Student: This site on bacterial steroid delta-isomerase mixes greasy phenylalanine, leucine and methionine side chains with charged lysines and a glutamate. How does a binder cover the nonpolar surface without stranding those charges away from water?

The target is: MPTHDQMVAAVHGYVNAFANNDPAAVAALFAPDATVEDPIGSPQHKGHDAILAFYTESMKTGAKLTLEGPIRTAGDYAAFAFSVSLAFKDTARIDVIDTFRFNEDGKVVEMRAYFGPNNMQGM

The starting design, a helical minibinder of 63 residues, is: MSSYPIWDLIIAIINLIEKKKGGFFDNDDELEKEFRELLKDVKDPEDRRRAMNIFRDIREAYQ

In silico complex, binder last:
Amino acid sequence: MPTHDQMVAAVHGYVNAFANNDPAAVAALFAPDATVEDPIGSPQHKGHDAILAFYTESMKTGAKLTLEGPIRTAGDYAAFAFSVSLAFKDTARIDVIDTFRFNEDGKVVEMRAYFGPNNMQGM
Amino acid sequence: MSSYPIWDLIIAIINLIEKKKGGFFDNDDELEKEFRELLKDVKDPEDRRRAMNIFRDIREAYQ
């Protein structure tokens, strides 16, 4: 069972990986057959290679994440809100909520990112 | 063919501009032609407007 502290550490690891421009550090948070749906409603990225490729491409934007409010946990889920800045536009801001579901080993098995066009400002 | 999610569109635009810097395009006219081809898959007028603004912004940032 993942503990609250383990799940919080994974969220900080995710945020820090973007700060360090380190897509391999993001991919390392995930179980081998995990899925990423980002944003919700888009095709899923499944498995290590697809997830690594997705975050490698995403980090080309220069995205940096700032946590907004507390990291929430319940059972084997974490949910956290954050804003995204982008390197190509100083005024750009995306407001996102992510959820992580964890397995017993504390690896993420499912990631979903919640944002749409109405959550994008300054673009 | 269909809508591009806006995030995928941003990534596609960055990749086009990187190709220009790598010498894949002879001039800015070829870059703009490739961008117009990308826009053909974007049916929503709001998404097309955002894509054009993003294209301009990325070009300015990477010039």

Tutor: We can follow that through the swaps, comparing each step with the incumbent, the best design so far. Every structure and every shift in binding here is computed, and none is confirmed by experiment.

Student: What happens with Ile6Leu, Glu18Lys and Tyr62Ala in the binder?

Tutor: They give a predicted loss. In the starting design, Ile6 rests on target Met120, Glu18 forms a salt bridge with target Lys60, and Tyr62 grazes that lysine. The variant cannot be placed reliably. Putting a positive charge opposite Lys60 may hurt, but the three swaps are not separated.

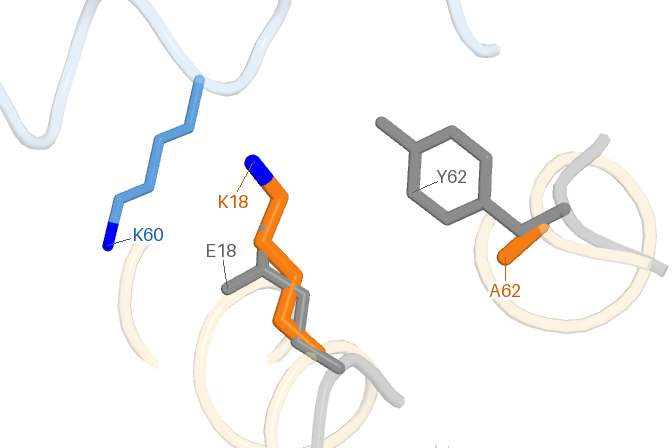
Glu18Lys and Tyr62Ala beside target Lys60, with old side chains in gray, new ones in orange and the target's residues in blue. Throughout, dashed lines are the polar contacts of just the one model drawn; the text goes by what most predictions agree on, which may be fewer bonds.

Student: And Glu37Lys?

Tutor: It is predicted to be neutral, so the starting design stays. Position 37 lies on helix 2, where neither side chain keeps a contact with the target. That probably explains why a full charge reversal matters so little.

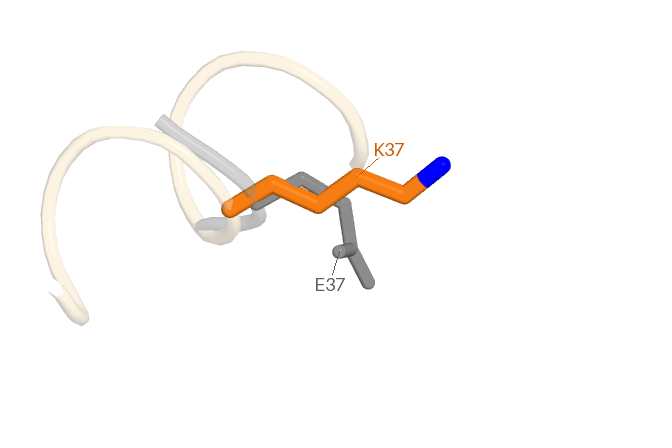
Glu37Lys, with no target residue close enough to draw.

Student: What about Arg50Gln?

Tutor: The score is about level, and the swap is not adopted. On helix 3, Arg50 brushes target Pro117, whereas the shorter, uncharged glutamine lies against target Met123. The two arrangements seem to be worth much the same.

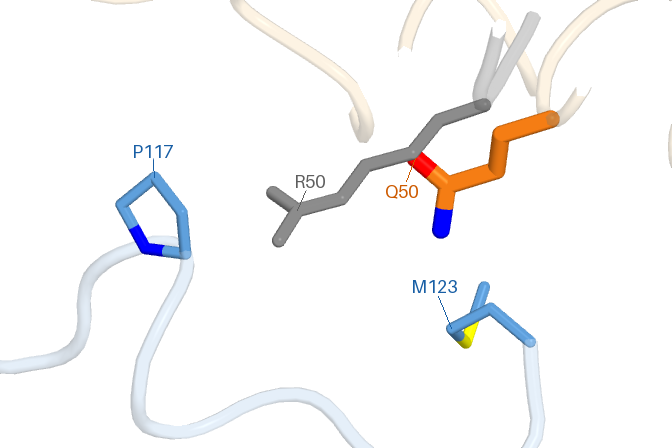
Arg50Gln with target Pro117 and Met123.

Student: How does Ile58Glu fare?

Tutor: It is less likely to bind, by the model. Ile58, on helix 3, sits against target Phe88, and with glutamate there is no dependable bound structure. A carboxylate is costly to pull out of water, and a phenyl ring presumably offers too little in return.

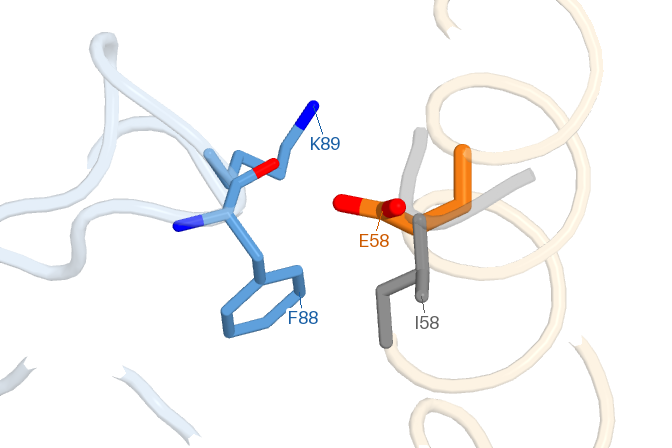
Ile58Glu with target Phe88 and Lys89.

Student: What comes of Ser3Ala, Ile6Leu and Arg50Gln together?

Tutor: A predicted gain, and all three enter the incumbent. On helix 1, position 3 has no lasting target contact before or after, and Leu6 meets target Met120 as isoleucine does. Position 50 trades a light touch on target Pro117 for one on Met123. Since Arg50Gln alone is neutral, the other two are likelier contributors. Alanine and leucine both favor helices more than the residues they replace, which may steady this segment.

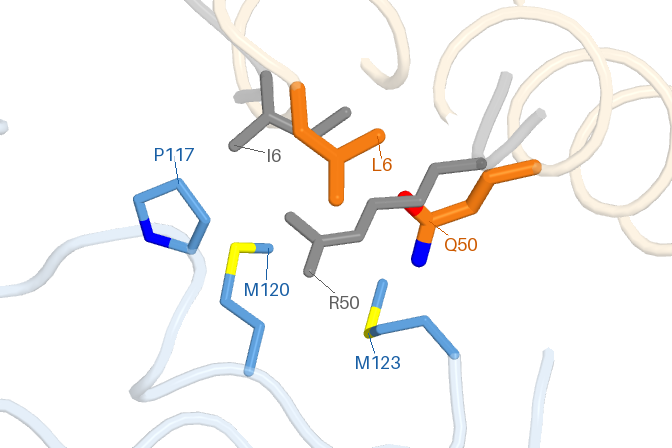
Ile6Leu and Arg50Gln with target Pro117, Met120 and Met123.

Student: From that incumbent, what do Ile11Lys, Asp57Tyr and Ala61Trp do?

Tutor: They are predicted to be strongly deleterious. Beforehand, Ile11 leans on target Glu57, the binder's Asp57 pairs with target Lys89, and Ala61 nestles against target Phe88. Afterward the binding mode is uncertain. Tyrosine cannot supply the salt bridge and tryptophan may crowd Phe88, though no single swap can take the blame.

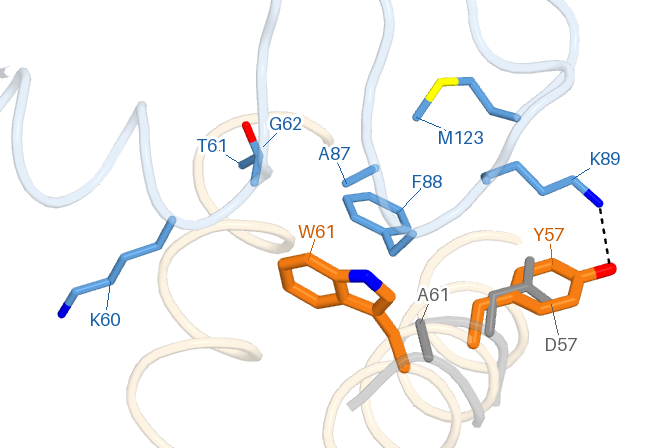
Asp57Tyr and Ala61Trp with target residues including Lys60, Thr61, Phe88 and Lys89.

Student: And Ile10Met, Ile11Val and Tyr62Phe?

Tutor: That variant is inferior by the score. The incumbent has Ile10 on target Phe88, Ile11 on target Glu57, and a hydrogen bond from Tyr62 to the backbone of target Lys60. The new contacts cannot be read with confidence. Phenylalanine lacks tyrosine's hydroxyl, and methionine is floppier than isoleucine, so even these mild changes could loosen the fit.

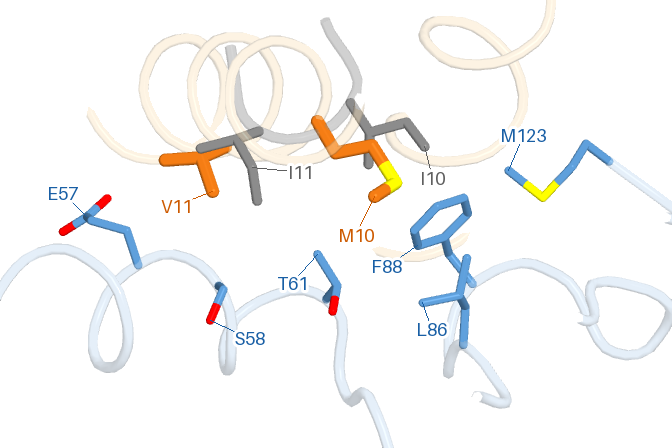
Ile10Met and Ile11Val with target residues including Glu57, Thr61, Phe88 and Met123.

Student: What does Ile14Val do alone?

Tutor: It is predicted to be beneficial and is carried forward. Valine, one carbon smaller, still lies against target Lys60 and Thr61, while its neighbors on helix 1 adjust. Ile11 reaches target Ser58 as Trp7 leaves it. Asn15 settles against target Glu57 and moves its hydrogen bond to that residue's backbone, and Glu18 loses its salt bridge to Lys60. The smaller side chain may let the helix seat more comfortably.

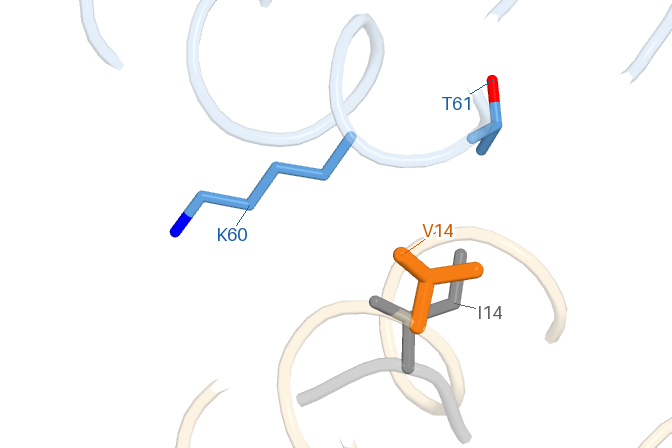
Ile14Val with target Lys60 and Thr61.

Student: And Val14Trp at the same position?

Tutor: A large predicted loss follows. Valine fits against target Lys60 and Thr61, but the tryptophan variant finds no convincing placement. With valine ahead of isoleucine and far ahead of tryptophan, the natural inference is that room here is limited.

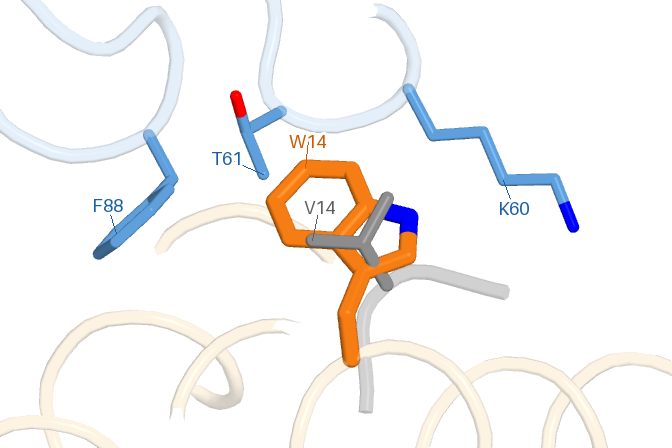
Val14Trp with target Lys60, Thr61 and Phe88.

Student: How about Asp8Phe, Gly22Ala and Arg59Lys?

Tutor: This design is superior by the score and becomes the incumbent. None of the three positions holds a steady target contact, before or after. Elsewhere, Ile10 picks up target Met123 and the binder's Asp57 picks up target Phe88. Replacing glycine with alanine might firm up helix 1, but the contacts do not reveal which swap matters.

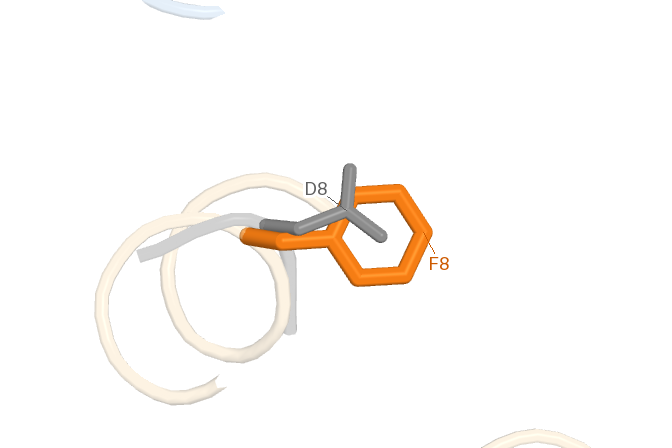
Asp8Phe, with no target residue within drawing range.

Student: What follows from Leu6Ile, Val14Ile and Lys33Arg?

Tutor: The design is far less likely to bind, by the model. Position 6 still meets target Met120, position 14 still meets target Lys60 and Thr61, and position 33 on helix 2 has no stable partner. Yet Ile10 loses target Met123, Trp7 replaces Ile11 at target Ser58, Asn15 returns to its earlier hydrogen bond, and Glu18 regains its salt bridge. Two swaps undo earlier changes, which suggests that side-chain shape at 6 or 14 matters even when the partners stay the same.

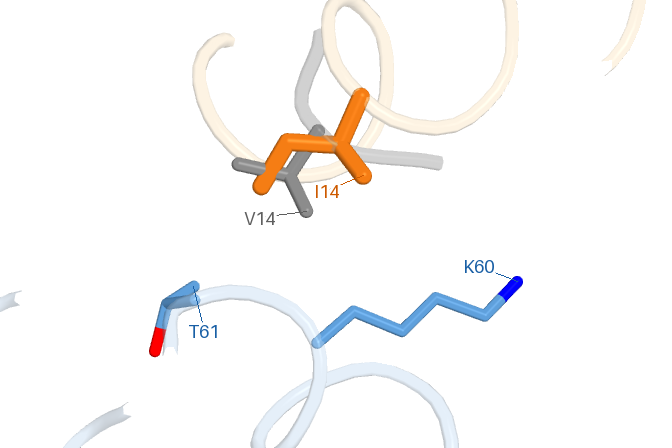
Val14Ile with target Lys60 and Thr61.

Student: What about Ile58Ser, Ala61Leu and Tyr62Thr?

Tutor: They bring a heavy predicted loss. In the incumbent, all three helix 3 residues touch target Phe88, and Tyr62 also hydrogen-bonds to the backbone of target Lys60 and Thr61. No trustworthy complex emerges for the variant. Shrinking two side chains while enlarging the third plausibly spoils the cradle around the ring.

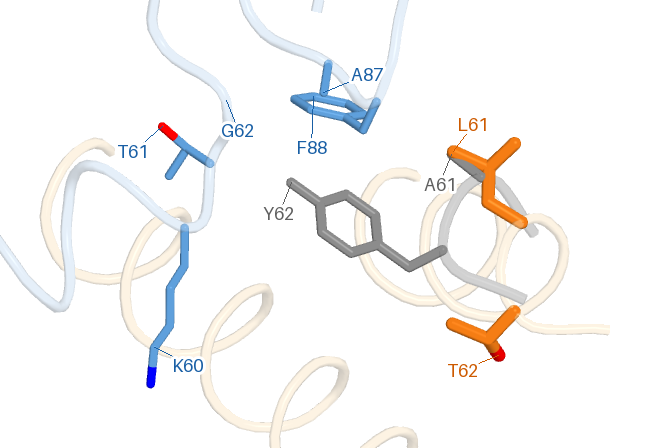
Tyr62Thr and Ala61Leu, laid onto the earlier design's pose, with target Lys60, Thr61, Gly62, Ala87 and Phe88.

Student: And Pro5Glu?

Tutor: It yields a predicted gain and joins the incumbent. Neither residue keeps a target contact, so the effect looks indirect, perhaps through a change at the start of helix 1. Trp7 regains target Ser58 but loses Phe115, Asn15 hydrogen-bonds to target Glu57, and Glu18 pairs with target Lys60. Ile11 eases away from target Glu57 and Ser58. The same gained contacts appear in the unfavorable step containing Val14Ile, so they cannot explain the result alone.

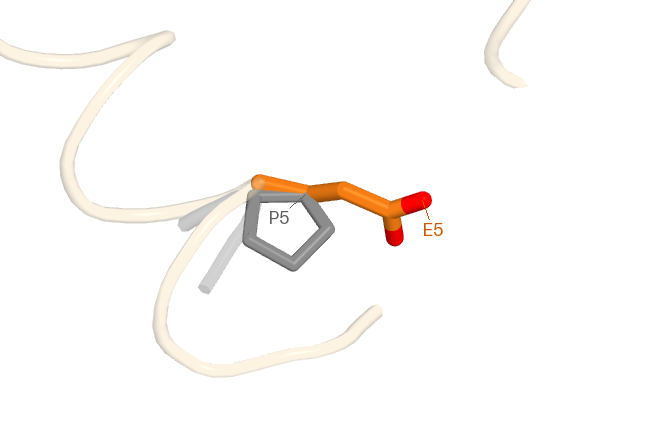
Pro5Glu, with no target residue near enough to show.

Student: How does Leu6Arg turn out?

Tutor: It is far inferior by the score. Arginine lies against target Met120 just as leucine does, so the contacts alone do not explain it. A likely cost is holding a charged group beside a nonpolar methionine, where leucine sheds water easily.

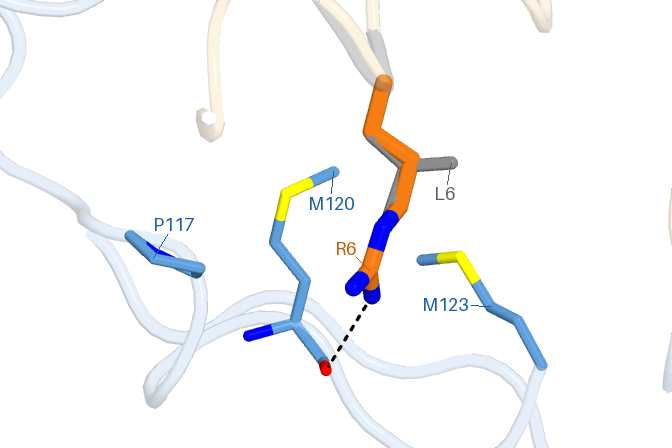
Leu6Arg with target Pro117, Met120 and Met123.

Student: And Asn53Arg?

Tutor: There is no clear predicted change, and the incumbent stands. Asn53, on helix 3, has no regular target partner, and arginine only skims target Met123. Meanwhile Ala3 loses a contact it has by now with target Pro117. This peripheral position seems to have room for a long, charged side chain without profiting from it.

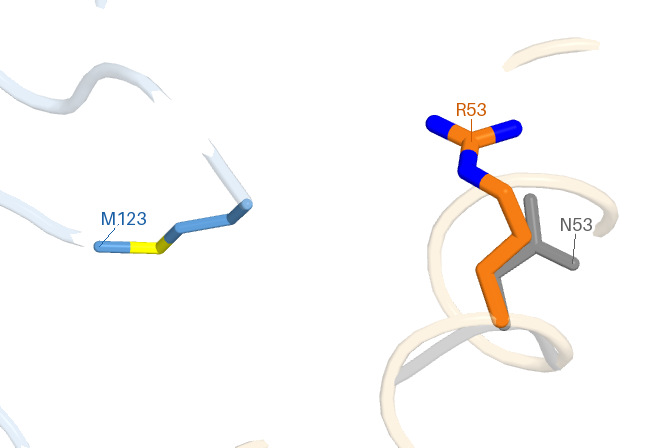
Asn53Arg with target Met123.

Student: What do Ile11His, Asp57Val and Ile58Met do?

Tutor: They are predicted to be severely deleterious. His11 presses against target Phe54, Glu57 and Ser58, where isoleucine makes only glancing contacts. Val57 still touches target Phe88 and Lys89 but cannot form the salt bridge, and Met58 stays on Phe88. Although Val14 gains target Thr61, Trp7 loses both Ser58 and Thr61, and Asn15 loses its hydrogen bond to target Lys60. The added contacts may come at the expense of better ones, though the swaps share responsibility.

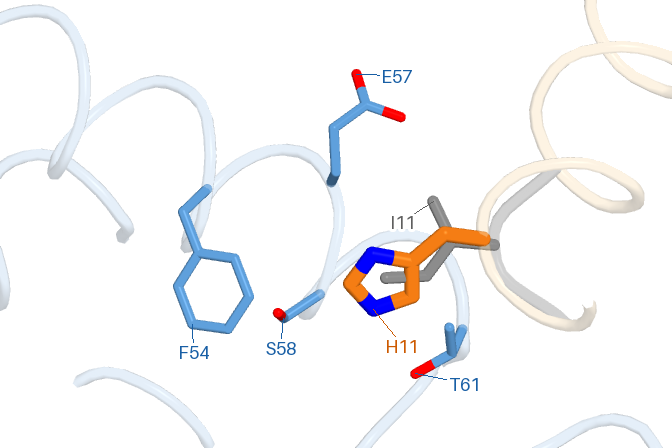
Ile11His with target Phe54, Glu57, Ser58 and Thr61.

Student: What about Ala3Leu, Leu6Val and Asn15Lys?

Tutor: By the model, binding becomes much less likely. In the incumbent, Ala3 tucks against target Phe115, Gly116 and Pro117, Leu6 covers target Met120, and Asn15 hydrogen-bonds to target Glu57 and Lys60. The variant's position is unresolved. Leucine may be too big at 3, valine too short at 6, and lysine at 15 cannot accept a hydrogen bond as an amide can.

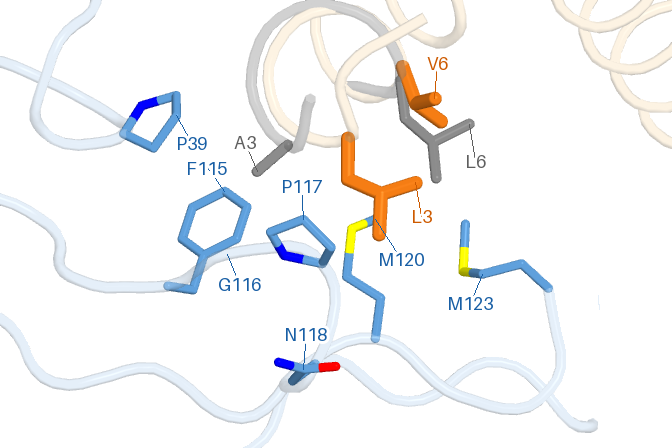
Ala3Leu and Leu6Val with target residues including Phe115, Gly116, Pro117 and Met120.

Student: And Glu18Tyr, Asp57Val and Ala61Leu?

Tutor: The predicted loss is large. The swaps remove the acids that pair with target Lys60 and Lys89, and enlarge the alanine facing target Phe88. No reliable arrangement remains to inspect, so lost charge pairing and crowding are both only possibilities.

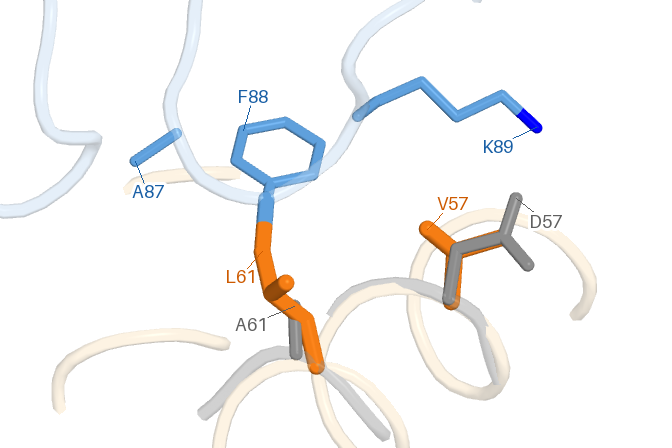
Ala61Leu and Asp57Val with target Ala87, Phe88 and Lys89.

Student: Which design comes out best overall?

Tutor: The incumbent established by Pro5Glu, which also carries Ser3Ala, Ile6Leu, Asp8Phe, Ile14Val, Gly22Ala, Arg50Gln and Arg59Lys. It is far superior to the start by the score, and its interface is predicted with confidence.

Its sequence is: MSAYELWFLIIAIVNLIEKKKAGFFDNDDELEKEFRELLKDVKDPEDRRQAMNIFRDIKEAYQ

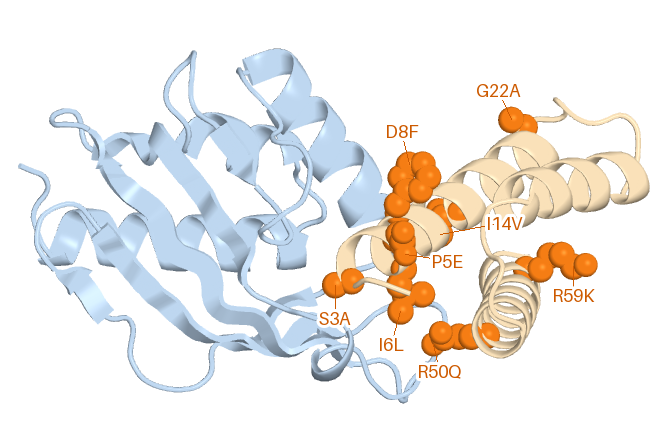
The whole final complex, with the target pale blue, the binder pale orange and side chains that differ from the start as orange spheres.

Student: So what does this target want from a binder?

Tutor: The predictions favor a closely fitted nonpolar face on helices 1 and 3. Binder Ile10, Ile54, Ile58 and Ala61 surround target Phe88, Leu6 covers target Met120, and a compact Val14 suits target Lys60. Ala3 fits against target Phe115 to Pro117. Trp7 meets target Ser58, Thr61, Leu86 and Ile94, and Tyr4 meets target Pro39, Ser42 and Pro43, although no swap tests either aromatic residue.

Around that face, the favored design matches polar groups: Glu18 and Asp57 pair with target Lys60 and Lys89, Asn15 bridges target Glu57 and Lys60, and Tyr62 bonds to the target backbone. Support for these comes only from combined swaps. Positions without target contacts, such as 5, can help too.

The predictions most clearly disfavor arginine at 6, glutamate at 58 and bulk at 14. More tentatively, they argue against enlarging Ala3 or Ala61, or removing the partners of the target's lysines.